Client: My target is a DUF2384 domain-containing protein from Pseudomonadota, possibly just one domain of it. The site mixes greasy helical side chains with charged residues and loop backbone. How can a nanobody satisfy them all?

Target sequence: MNYKRIFLAGPLERIRMVKEGLPAAQAKQIIADLDMPINTAGWLVHVPVSTFNRKVKNSEVLAPDVSERFLGLAKLIGQVQAMVEESGNPEGFNAKLWTARWLNEPLPAFGGAAPVELMDTMEGQALVSTTLARMQSGAYA

Starting nanobody: QVQLVESGGGLVQAGGSLRLSCAASGSIFRNGVVGWYRQAPGKQRELVAAIAGIGLKLYADSVKGRFTLSRDNAKNTVYLQMNSLKPEDTAVYYCNVFAKGDYWGQGTQVTVSS

Predicted structure:
Amino acid sequence: MNYKRIFLAGPLERIRMVKEGLPAAQAKQIIADLDMPINTAGWLVHVPVSTFNRKVKNSEVLAPDVSERFLGLAKLIGQVQAMVEESGNPEGFNAKLWTARWLNEPLPAFGGAAPVELMDTMEGQALVSTTLARMQSGAYA
Amino acid sequence: QVQLVESGGGLVQAGGSLRLSCAASGSIFRNGVVGWYRQAPGKQRELVAAIAGIGLKLYADSVKGRFTLSRDNAKNTVYLQMNSLKPEDTAVYYCNVFAKGDYWGQGTQVTVSS
Repeated sequence: MNYKRIFLAGPLERIRMVKEGLPAAQAKQIIADLDMPINTAGWLVHVPVSTFNRKVKNSEVLAPDVSERFLGLAKLIGQVQAMVEESGNPEGFNAKLWTARWLNEPLPAFGGAAPVELMDTMEGQALVSTTLARMQSGAYA
Repeated sequence: QVQLVESGGGLVQAGGSLRLSCAASGSIFRNGVVGWYRQAPGKQRELVAAIAGIGLKLYADSVKGRFTLSRDNAKNTVYLQMNSLKPEDTAVYYCNVFAKGDYWGQGTQVTVSS
């Protein structure tokens, strides 16, 4: 899955992906890439784990609301990758693993909640993305 | 094998300054994200600052404008210059290198008295 491409896609392209439905197998790949516990993923997507596993086995697509939440996770990974590449793409950097760790690190800006706790709503995803971007100092440092 | 050595912690009065150092062996230091984390007693560990690639610098809102990261590539060392220190900055500060592996230093105590 090309996370940077998802991040850089126009909003109409992302809306099309949501409406078509994300294949459950691709959502499983996002869970794996983020090293996300399956129970956390179930909470995030509002689908029982057994139902999710069945959809993977049967090559089914996810409902639009579930697909949108997973595409938000993919977009966040792509955001990290784009930020690092703009700063001189270090060899060996793994945006998936760094994002996985950062998602679970409590932030004072969120009252001690970890970013992953906010990713189940679109407002929360926007806040997480904006917070990550604000942390960047870039050329001003 | 990656070894991380932190130094520069200590006791300082509020408004004072300290500079933390994190030195690492090998090339992982240049290829990874080098971060400073802190943990006060009874609180959760938090990211303070990180440097990735040749120039990406990230700061927590609570320290932005007061703390400055720098890197000395010749010495494989990252510095955290901490100015205008406050009692709430009191914590153990840990150096972290995150790349293909996740490497942590032992921590250095920073105590800011009022």

Consultant: It has to cover the nonpolar surface while giving polar groups partners. At the start, its CDR2 lies along the target's M83, V84, S87, M135 and Q136, its V33 and F98 meet the target's W98, and its D102 pairs with the target's R101. Numbering is sequential along each chain, not by an antibody scheme. All structures and outcomes here are computed, not measured, and real binding may differ.

Client: What does L56S do in the nanobody's CDR2?

Consultant: It is expected to hurt. Leucine rests against the target's M83, V84, S87 and Q136, whereas the serine design has no reliable placement. A short polar side chain probably cannot cover that partly greasy patch.

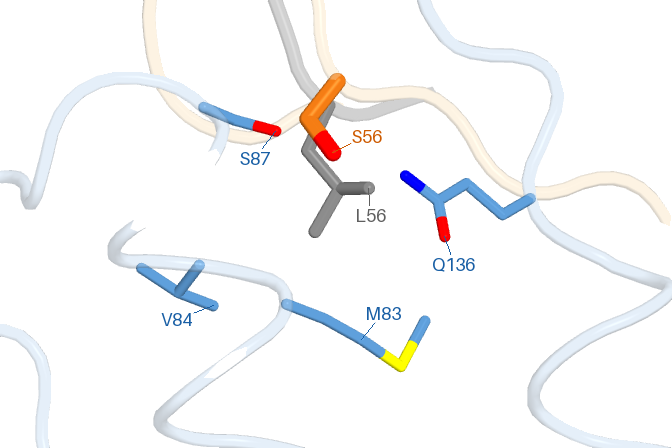
L56S laid onto the earlier design's pose near M83, V84, S87 and Q136, with the old side chain gray, the new one orange and target residues blue. Here and below, any dashes link polar atoms that lie close in one sampled model; the text counts only contacts that most of the models share.

Client: And G55S, next door?

Consultant: This replacement is expected to help, and it enters the parent sequence, the best design so far. Glycine only grazes the target's S87. Serine hydrogen-bonds to that residue's backbone through both its own backbone and its hydroxyl, which may anchor the loop.

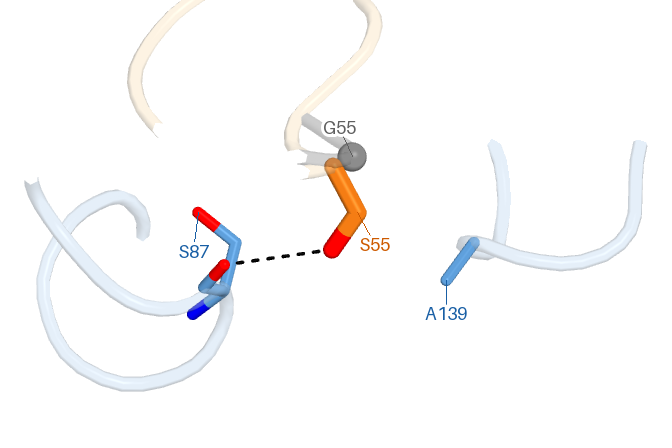
G55S with the target's S87 and A139.

Client: What about G53V in the same loop?

Consultant: Expect it to hurt badly. Glycine just brushes the target's N89, and with valine the complex has no dependable arrangement. There may be no room for a side chain, or the loop may need glycine's backbone freedom.

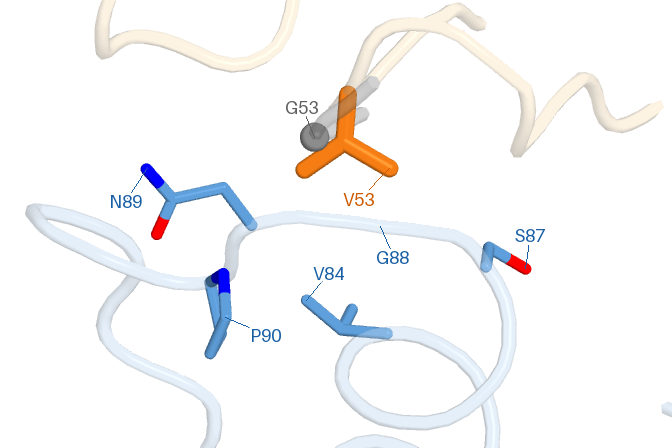
G53V with the target's V84, S87, G88, N89 and P90.

Client: How does I54A fare?

Consultant: It should help, and joins the parent sequence. Isoleucine lies against the target's G88. Alanine keeps that contact and adds a backbone hydrogen bond with the target's N89, suggesting that less bulk lets the two loops approach more closely.

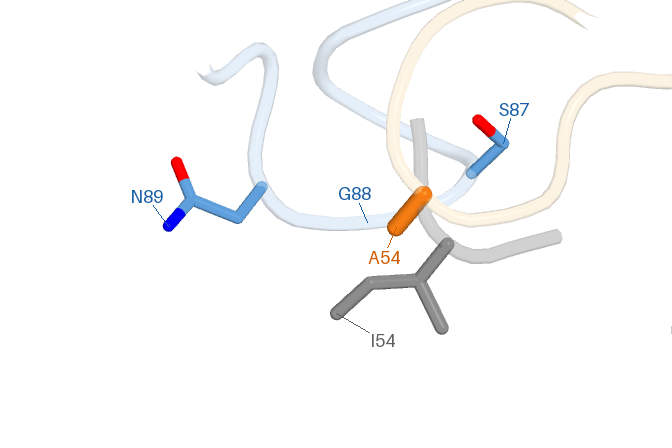
I54A with the target's S87, G88 and N89.

Client: What happens with F98W in CDR3?

Consultant: It is expected to hurt a great deal. Phenylalanine nestles against the target's L97, W98 and R101, but the tryptophan design finds no convincing fit. The larger ring system may be too much for that space.

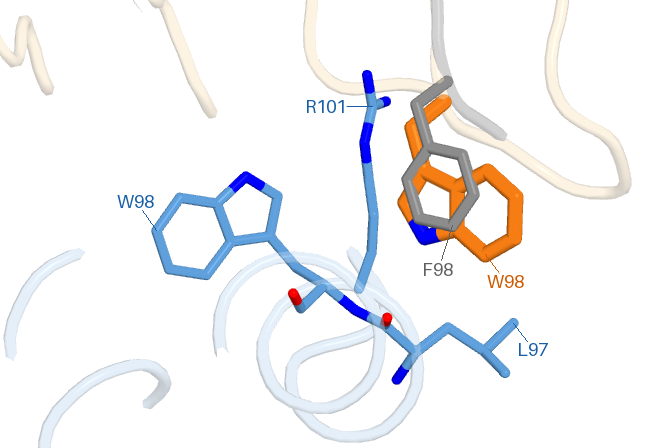
F98W with the target's L97, W98 and R101.

Client: And L58F, back in CDR2?

Consultant: That is likely to hurt severely. Leucine sits among the target's W98, M135 and Q136, and phenylalanine leaves the docking uncertain. Both are hydrophobic, so the trouble is probably the size and flatness of the ring.

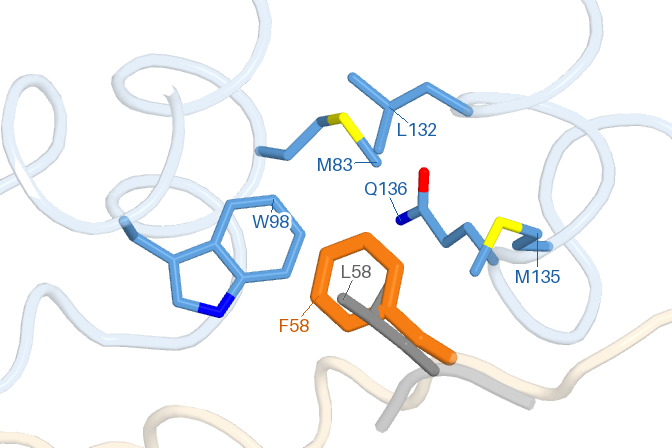
L58F with the target's M83, W98, L132, M135 and Q136.

Client: What does A54L give?

Consultant: A design expected to hurt greatly. Alanine's contact with the target's G88 and its backbone bond to N89 give way to a backbone bond with S87. Isoleucine also lacks the N89 bond, so bulk here seems to shift how the loops meet.

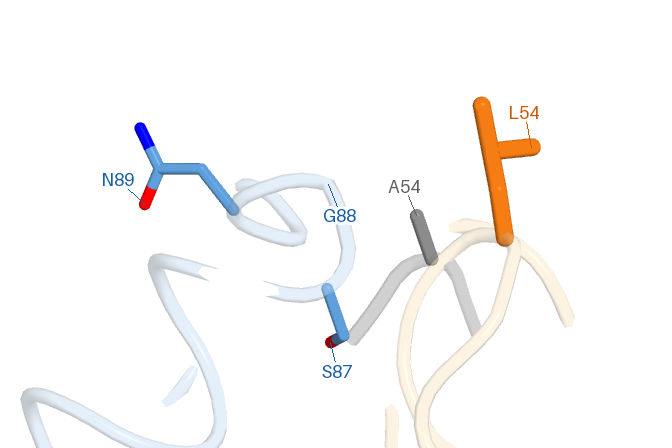
A54L with the target's S87, G88 and N89.

Client: How about F98H?

Consultant: Histidine is also expected to hurt badly. Phenylalanine's fit against the target's L97, W98 and R101 is replaced by no trustworthy arrangement. With a smaller and a larger ring both faring poorly, the site seems to prefer phenylalanine's size and wholly nonpolar face.

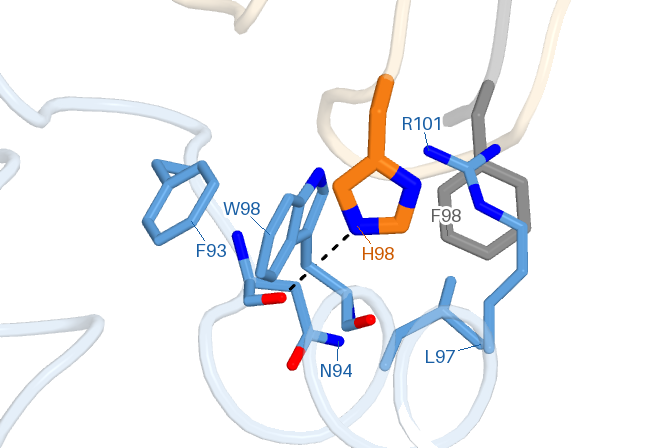
F98H with the target's F93, N94, L97, W98 and R101.

Client: What is the effect of K57G in CDR2?

Consultant: It is expected to hurt. Both residues make the same backbone hydrogen bond with the target's S137, so the contacts don't explain it. Glycine may make this stretch too flexible.

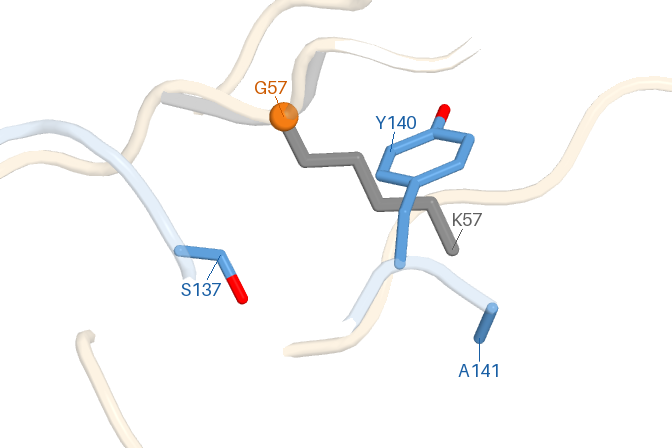
K57G with the target's S137, Y140 and A141.

Client: And G53S?

Consultant: Serine here is predicted to hurt heavily. In the parent sequence glycine lightly touches the target's V84 and N89, while the serine design cannot be placed with any certainty. As with valine, crowding or backbone strain is plausible, even for so small a side chain.

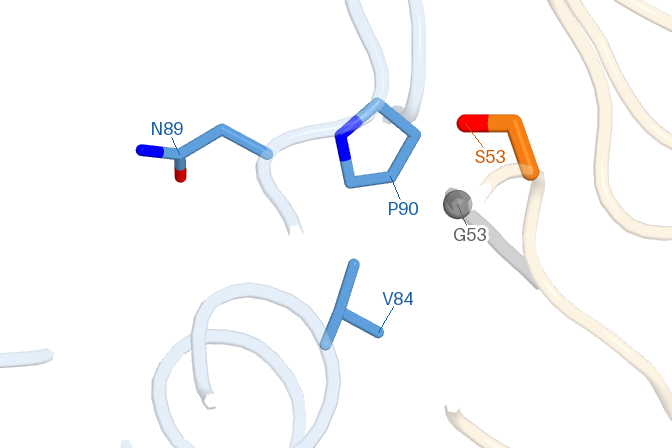
G53S with the target's V84, N89 and P90.

Client: What does V33S do in CDR1?

Consultant: It is expected to help, so the parent sequence takes it up. Valine leans on the target's F93 and W98, whereas serine hydrogen-bonds to that tryptophan. The binder's F98 loses touch with the same tryptophan, and its S55 trades the hydroxyl bond for packing against the target's S87. A small polar group may suit this edge of the aromatic patch.

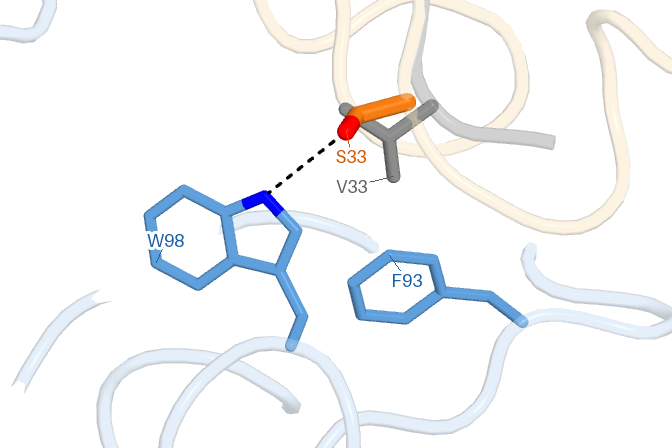
V33S with the target's F93 and W98.

Client: What about A52P+A99G?

Consultant: Together they are expected to help, and both pass into the parent sequence. In CDR2, alanine touches the target's F93, while proline reaches W98 too. In CDR3, position 99 only skims the target's L97 either way. The binder's R45 gains a salt bridge to the target's E105 and its A54 settles against V84 and G88, though its S33 loses the hydrogen bond. Proline's ring is a natural partner for aromatics, but neither replacement can be credited alone.

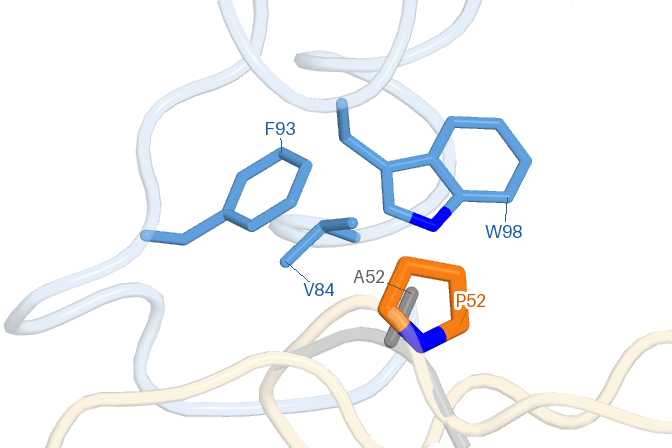
A52P with the target's V84, F93 and W98.

Client: How does Y59F compare?

Consultant: It is expected to make little difference, and the parent sequence keeps tyrosine. The backbone bond with the target's M135 survives, while contact with S137 goes. The binder's D61 gains a salt bridge to the target's R134 as its R45 loses the one to E105. The hydroxyl appears dispensable.

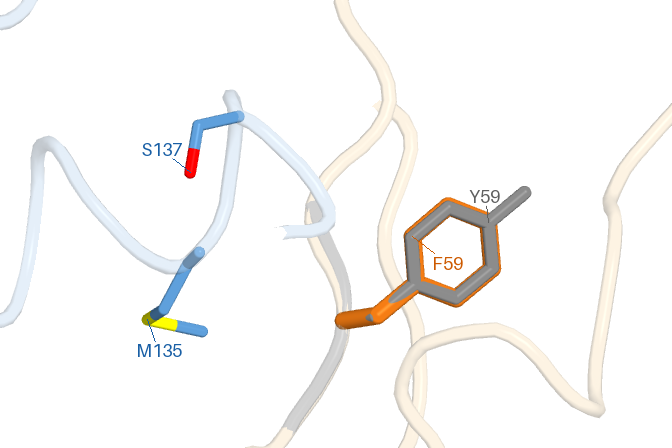
Y59F with the target's M135 and S137.

Client: And S33R?

Consultant: Arginine is expected to hurt considerably. Serine now only grazes the target's F93 and W98. Arginine presses against both, and the binder's R45 loses its salt bridge. The extra contact may come at the price of crowding, or of burying a charge.

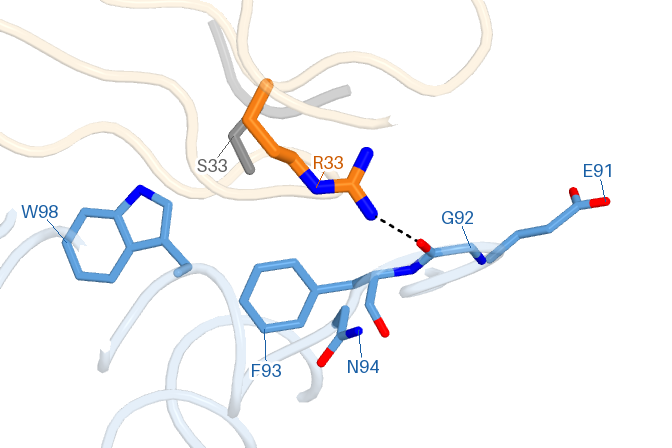
S33R with the target's E91, G92, F93, N94 and W98.

Client: What comes of S55D?

Consultant: It should neither help nor hurt, so serine stays. Aspartate lies against the target's S87 and hydrogen-bonds to it through the backbone, just as serine does. Either short polar side chain seems able to support that arrangement.

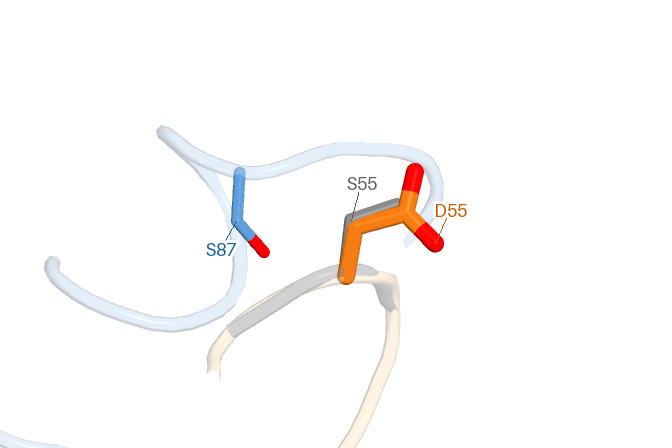
S55D with the target's S87.

Client: What about S33I?

Consultant: This one is expected to hurt sharply. Serine's light touch on the target's F93 and W98 becomes firmer packing against W98 alone. The contacts don't account for so large a penalty, but serine also outdoes valine, so branched nonpolar bulk may fit poorly here.

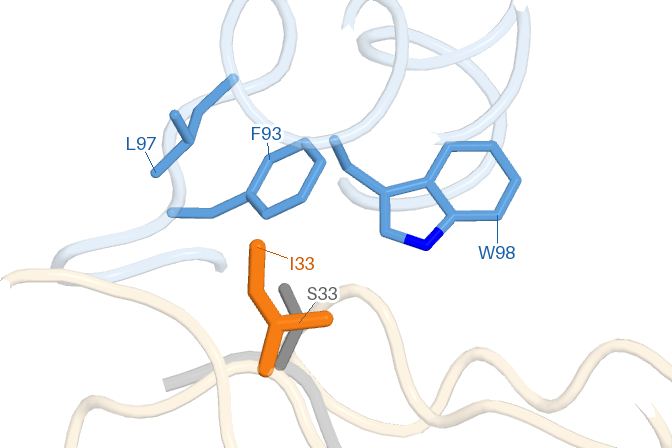
S33I with the target's F93, L97 and W98.

Client: And S33N?

Consultant: No real change is expected, and serine remains. Asparagine rests on the target's W98, which serine only brushes. The binder's S55 and L56 engage the target's S87 more closely, while its A54 packing and R45 salt bridge are lost. A compact, uncharged polar residue seems acceptable.

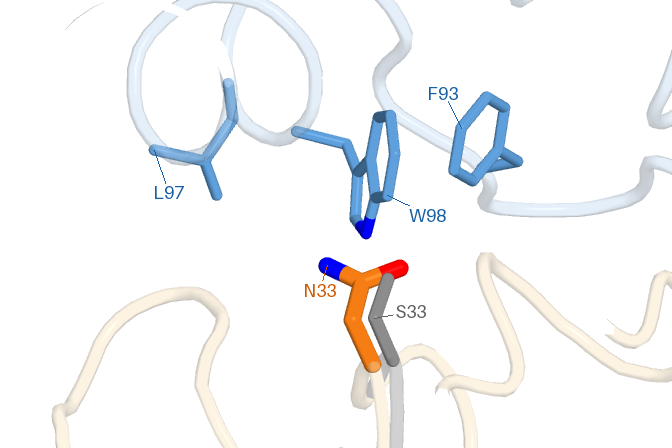
S33N with the target's F93, L97 and W98.

Client: Which design comes out best overall?

Consultant: The one carrying V33S+A52P+I54A+G55S+A99G. It is predicted to be far better than the start, with a confidently modelled interface.

Final nanobody: QVQLVESGGGLVQAGGSLRLSCAASGSIFRNGSVGWYRQAPGKQRELVAAIPGASLKLYADSVKGRFTLSRDNAKNTVYLQMNSLKPEDTAVYYCNVFGKGDYWGQGTQVTVSS

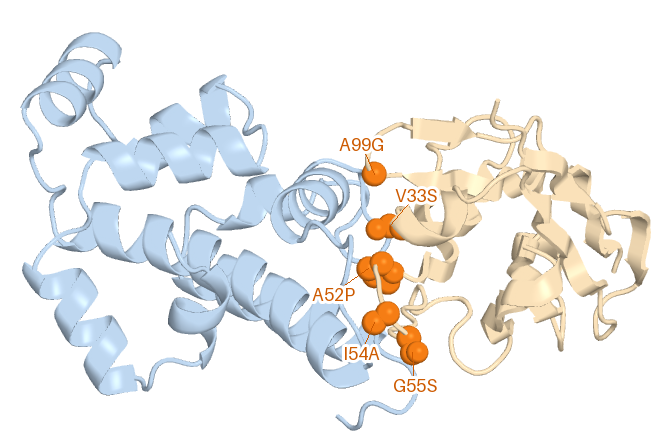
The whole final complex, with the target pale blue, the binder pale orange and side chains that differ from the start as orange spheres.

Client: So what does this target want from a binder?

Consultant: The predictions favor a close-fitting CDR2, with the binder's L56 against the target's M83 and V84, and its L58 against W98 and M135. Backbone hydrogen bonds run from binder positions 55 and 56 to the target's S87, from 57 to S137 and from 59 to M135. The loop does best with glycine at 53, alanine at 54, and serine or aspartate at 55. Its P52 covers the target's F93 and W98, though its benefit is seen only together with G99.

Outside that loop, the predictions favor a small, uncharged polar residue at binder position 33, and phenylalanine at 98 against the target's L97 and R101. The binder's D102 pairs with the target's R101, its Y37 and R45 meet E105, and its K64 bonds to the backbone of R134 and Q136.

On the binder, they argue against valine or even serine at 53, bulk at 54, serine at 56, glycine at 57, phenylalanine at 58, tryptophan or histidine at 98, and arginine or branched hydrophobic residues at 33.